The surface this nanobody covered on its target, a eukaryotic peptidyl-prolyl cis-trans isomerase, had two parts: a helix rich in charged side chains, and a neighboring stretch of loop and strand that mixed small, hydrophobic and acidic residues.

Target sequence: MSEVRASHLLVKHQGSRRPASWRDPEGAVITKRSKAAALDELEAYREQIESGAVTFADLAAKVSDCSSAKHGGDLGFFGPGKMQKAFEDGAFALQVGEMSGVIDSDSGVHIILRTA

Starting nanobody: QVQLVESGGALVQPGGSLRLSCAASGRSIRPYSMRWYRQAPGKEREWVAYINNRKPYTLYEDSVKGRFTISRDDARNTVYLQMNSLKPEDTAVYYCAAIRYTPSEKTAYWGQGTQVTVSS

The predicted pose of the binder on its target:
Amino acid sequence: MSEVRASHLLVKHQGSRRPASWRDPEGAVITKRSKAAALDELEAYREQIESGAVTFADLAAKVSDCSSAKHGGDLGFFGPGKMQKAFEDGAFALQVGEMSGVIDSDSGVHIILRTA
Amino acid sequence: QVQLVESGGALVQPGGSLRLSCAASGRSIRPYSMRWYRQAPGKEREWVAYINNRKPYTLYEDSVKGRFTISRDDARNTVYLQMNSLKPEDTAVYYCAAIRYTPSEKTAYWGQGTQVTVSS
């Protein structure tokens, strides 16, 4: 396959390349969040989505530290070489409709949902 | 309901290798996020490695990347930590943890730990 479409939910932490976001413009929370704490938050989000308590898109819109939150985490279609390697490998390994485990990138920790 | 028992901790020279085991009983670890933590004297417990049942399966704390490998054997209900190129700063009690959230709360089980000492 040459392209996939995916959404993601990003939790930033003190080690993130840019430790601030639309939810935390001054980084007051993010600069105090360890990577381990970010993993805990992300695992909790994944369980909420898997249980059916909330959709991926709705949760990403509320809690993702990426600006794609305004579109439910949707990043559109992308091919090889367009994303950080860890993110690309995670996204291309999924079947359509499958949600990933935790992906570690310079931006923070993510879960990925392949939508196409 | 999950009981975890770590083993394999030892005294080892710098540059050496050691394999830790975490045997689980009570129920299958398959649905759990399995992790290793460590605690050096006078320091806070820190996360070391993570493995779960979804791709990509593993993550590592930066200081151990390339040296440590976490793995799991669900048939034996056991998690492992292979530690290579050991350094004095790896000296700690190593703890295994099984973690899973429910919609309303976090469930976590911890082992009692195994001592790793890296010294010449």

All structures and binding effects described here were computed, not measured. Residues are numbered sequentially along each chain, without an antibody numbering scheme. Each mutant was built on the best design so far, the incumbent, and compared with it.

## Mutant 1: R35K and K106H

With R35K in CDR1 and K106H in CDR3, computed binding went down sharply. Both original side chains had formed salt bridges with D40 on the target helix, and the mutant could not be placed reliably. Lysine has less reach than arginine and histidine is mostly neutral, so either swap may have weakened the hold on D40.

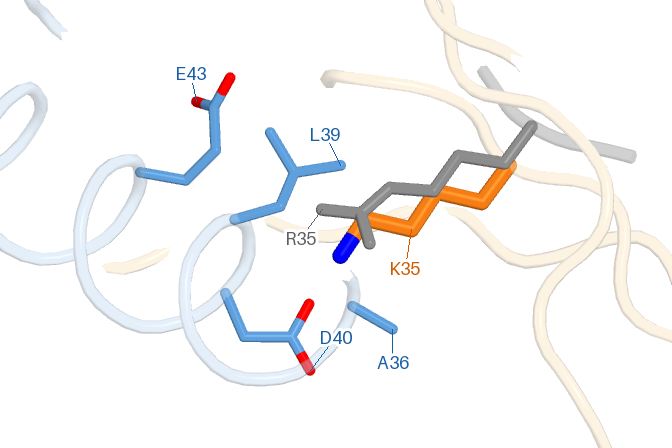
R35K beside target L39, D40 and E43, with the old side chain gray, the new one orange and target residues blue. The close-ups each come from a single predicted structure, whose polar contacts are dashed; the text follows the consensus of the predictions, so the two can differ.

## Mutant 2: Y50I and Y101K

Y50I in CDR2 and Y101K in CDR3 were together disfavored by the calculation. Binder Y50 had hydrogen-bonded to target E43 and touched V102, while binder Y101 lay against target D40, E43 and A44. No dependable pose emerged, perhaps because both broad aromatic surfaces were gone.

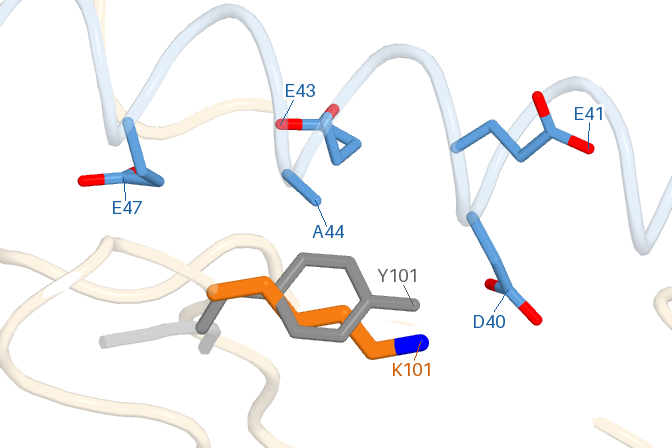
Y101K near target D40, E43, A44 and E47.

## Mutant 3: R54Y and Y101F

R54Y in CDR2 and Y101F in CDR3 raised computed binding, giving a new incumbent. Binder Y54 still leaned on target R46, giving up a salt bridge to E50 but removing a meeting of positive charges. Binder F101 kept the tyrosine's helix contacts and added target E47. Either change could have supplied the gain.

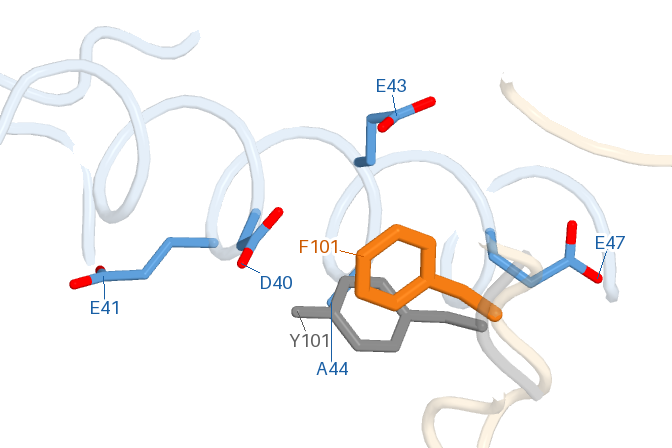
Y101F alongside target D40, E43, A44 and E47.

## Mutant 4: K55F

The CDR2 swap K55F was computed to be highly unfavorable. The lysine had shared a backbone-to-backbone hydrogen bond with target G101, and the mutant had no trustworthy pose. Phenylalanine offers the same backbone groups, so that contact does not explain the drop.

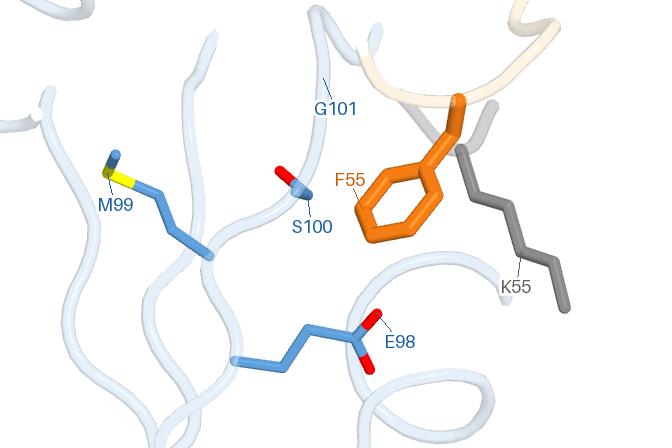
K55F next to target E98, S100 and G101.

## Mutant 5: R35E and L59V

Combining R35E with L59V in CDR2 sent computed binding far down. In the incumbent, R35 bridged target D40 and E43, and L59 rested on target V102 and D104. The mutant's placement was uncertain, but glutamate would probably repel the helix acids, and valine might fall short of the leucine's partners.

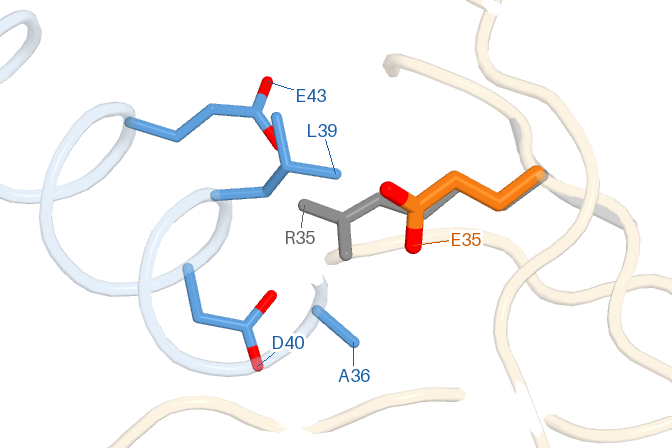
R35E laid onto the incumbent's pose, near target D40 and E43.

## Mutant 6: R35Y

On its own, R35Y was strongly disfavored by the calculation. It removed the charge that paired with target D40 and E43, and no convincing complex was predicted. A bulky, neutral ring apparently could not stand in for arginine.

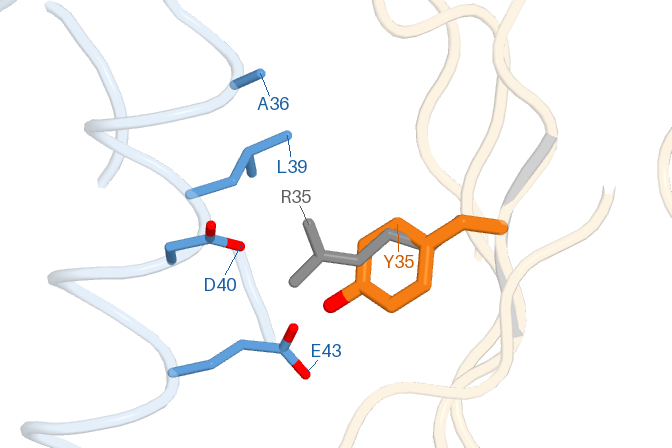
R35Y overlaid on the incumbent's pose, with target L39, D40 and E43.

## Mutant 7: N52D and Y54R

Computed binding went up with the CDR2 swaps N52D and Y54R, which joined F101 in the incumbent. Binder N52 had hydrogen-bonded to target E43, whereas D52 formed a salt bridge with target R46, despite sitting near the negative E43. The restored R54 traded the tyrosine's packing on target R46 for a bridge to E50.

Nearby contacts shifted too. Binder K55 exchanged its backbone bond with target G101 for a salt bridge to E98. Binder P56 left target G101 and V102, while binder Y57 settled against target S100 and G101. The benefit may have come from this whole rearrangement.

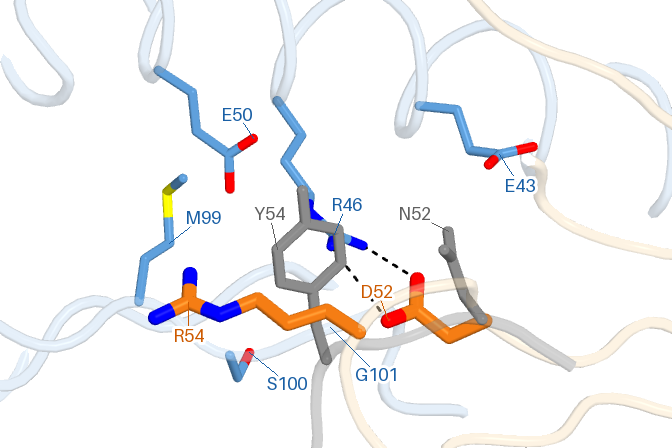
N52D and Y54R among target E43, R46 and E50.

## Mutant 8: S33G and R35Y

The CDR1 pair S33G and R35Y was computed to be very unfavorable. Binder S33 had hydrogen-bonded to target E43, and R35 had touched target L39 while bridging D40 and E43. No reliable pose remained. Since R35Y had already been damaging alone, the effect of glycine stayed unclear.

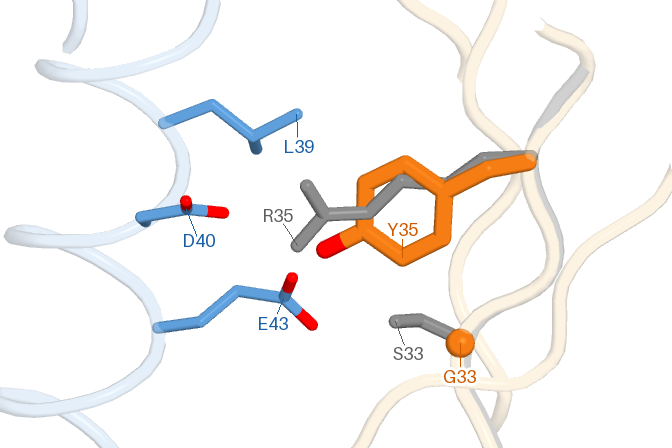
S33G and R35Y laid onto the incumbent's pose, beside target L39, D40 and E43.

## Mutant 9: Y57V

Y57V in CDR2 left computed binding about level, and the incumbent stayed. Tyrosine had covered target S100, G101 and I103, while valine touched G101 and V102. Binder K55 picked up packing against target S100 and G101, and binder Y60 lost its backbone hydrogen bond to target K35. These gains and losses may have cancelled out.

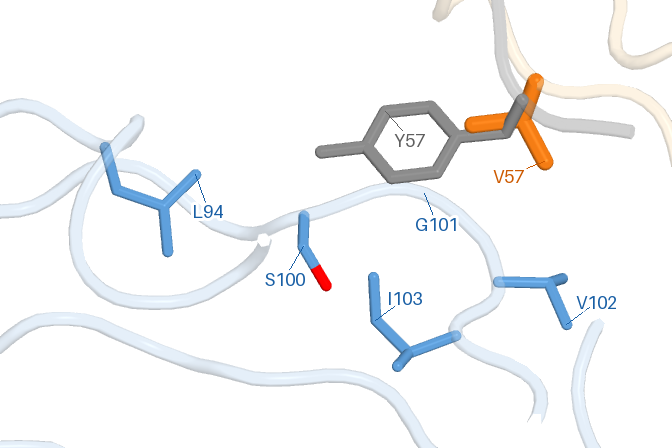
Y57V facing target S100, G101, V102 and I103.

## Mutant 10: R35A

Computed binding fell steeply with R35A alone. Alanine has neither the charge to pair with target D40 and E43 nor the long chain that lay against L39, and the binding geometry became uncertain. With both small and large neutral replacements disfavored, the lost salt bridges were the likeliest cause.

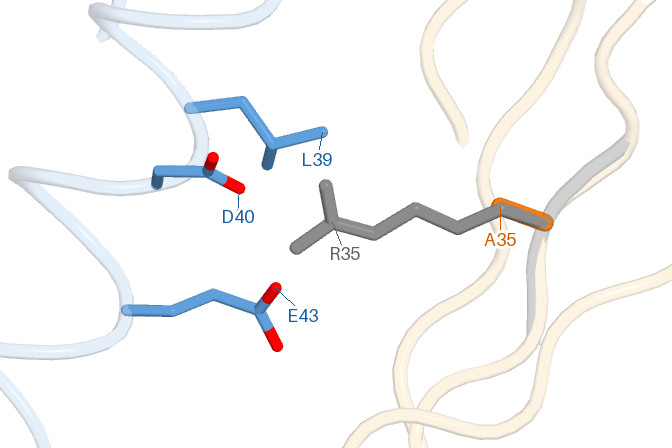
R35A superimposed on the incumbent's pose, near target L39, D40 and E43.

## Mutant 11: R35K and Y57W

The calculation disfavored R35K combined with Y57W. Yet the lysine kept the arginine's contacts with target L39, D40 and E43, and tryptophan added target L94 to the tyrosine's partners. Binder N53 also gained a hydrogen bond to target R46, and binder D52 was no longer close to target E43. These contacts do not account for the decline, and neither swap can be singled out.

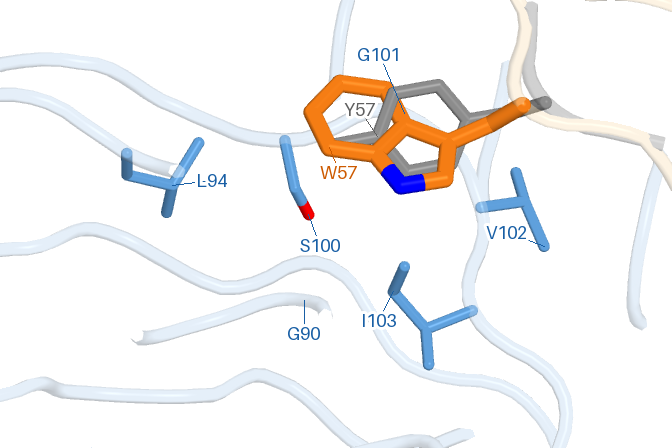
Y57W with target L94, S100, G101 and I103.

## Mutant 12: D52E and Y57S

D52E and Y57S together lowered computed binding. Binder E52 touched target G101 but lacked the aspartate's salt bridge to R46, and S57 lost the tyrosine's packing. Both new residues hydrogen-bonded to the backbone of target V102, seemingly too little compensation. Keeping the charge at position 52 had not kept its partner.

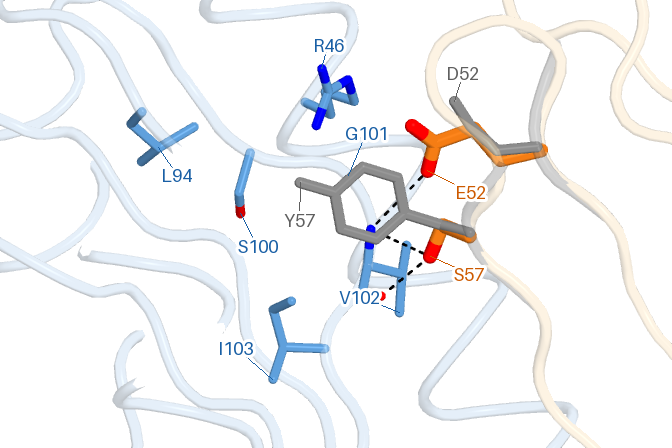
D52E and Y57S around target R46, G101 and V102.

## Mutant 13: R35N and Y50K

R35N with Y50K was heavily disfavored in the calculation. Binder N35 made no lasting contact, and K50 formed a salt bridge with target E43 in place of the tyrosine's packing on L39, E43 and V102. Binder S33 lost its hydrogen bond, and framework W47 came away from target K35 and A36, although binder R54 and K55 gained contacts. A positive charge at position 50 apparently could not make up for the losses.

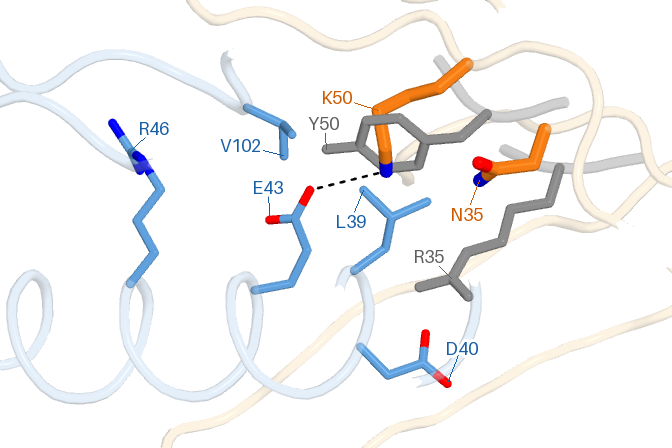
R35N and Y50K opposite target L39, D40, E43 and V102.

## Mutant 14: Y50I and L59M

Y50I plus L59M produced a large fall in computed binding. Binder I50 only grazed target L39, while M59 kept target L39, V102 and D104 but lost K35 and V109. Binder S33, R35 and W47 also shed helix contacts, even as residues 54 to 56 gained contacts elsewhere. Both replacements were hydrophobic, which suggests that shape mattered here.

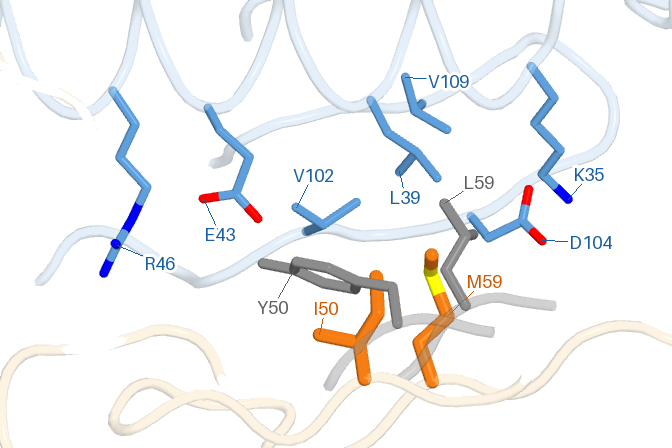
Y50I and L59M near target K35, L39, V102, D104 and V109.

## Mutant 15: Y50P and L59Q

At the same positions, Y50P and L59Q were computed to be strongly unfavorable. The original residues had both pressed against target L39 and V102, and the mutant found no well-defined pose. Proline may have disturbed the binder's strand as well as removing the ring, while glutamine brought a polar group to a largely hydrophobic patch.

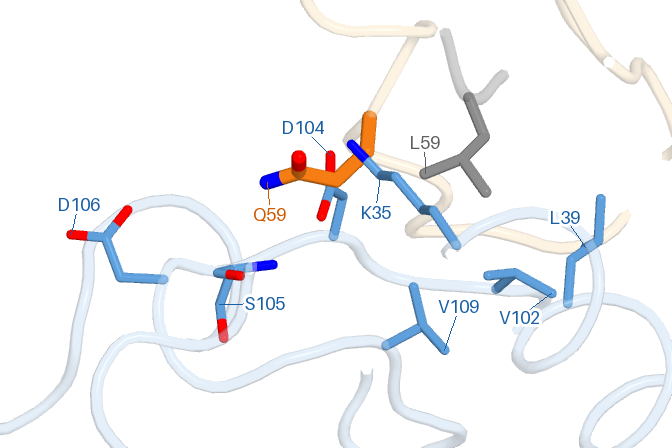
L59Q laid onto the incumbent's pose, with target L39, V102, D104 and V109.

## Mutant 16: P56G

The CDR2 swap P56G was favored by the calculation and was kept. Neither proline nor glycine touched the target consistently, so the effect was probably indirect. Binder R54 gained packing against target R46, and binder D52 no longer sat close to the like-charged target E43. A more flexible backbone may have let these neighbors settle better.

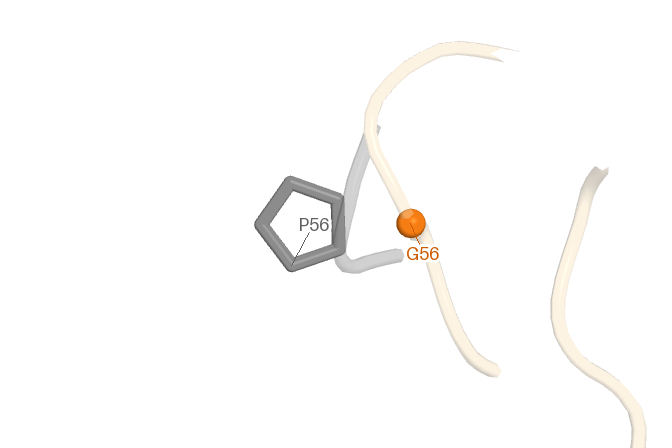
P56G, with no target residue near enough to be drawn.

## What this target wants

Mutant 16 was the best design overall, with computed binding far above that of the start. It carried N52D, P56G and Y101F, with position 54 back at arginine.

Final nanobody: QVQLVESGGALVQPGGSLRLSCAASGRSIRPYSMRWYRQAPGKEREWVAYIDNRKGYTLYEDSVKGRFTISRDDARNTVYLQMNSLKPEDTAVYYCAAIRFTPSEKTAYWGQGTQVTVSS

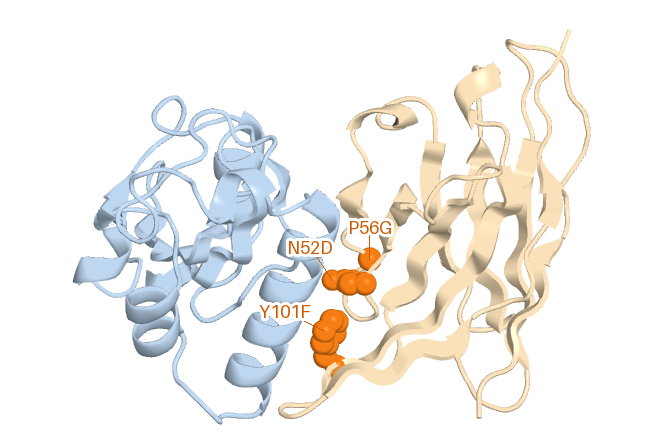
The final complex, with the target pale blue, the binder pale orange and side chains that differ from the start as orange spheres.

The predictions favored positive charge facing the acids of the target helix. The clearest case was binder R35, paired with target D40 and E43, with binder K106 also reaching D40. They also favored well-fitted packing around those charges: binder Y50 and L59 on target L39 and V102, with the rings of binder W47 and F101 along the helix. The evidence for Y50, L59 and F101 came from paired swaps, and W47 was never varied.

In CDR2, the preferred arrangement matched binder D52 with target R46, R54 with target E47 and E50, and K55 with target E98, followed by a flexible glycine at 56. Position 57 accepted tyrosine or valine. Framework D62 and K65, both untested, added salt bridges to target K35 and D104, respectively.

The calculations argued most directly against a neutral residue at binder position 35 or phenylalanine at 55. They also disfavored every combination that put an acid or even lysine at 35, or removed the aromatic ring at 50.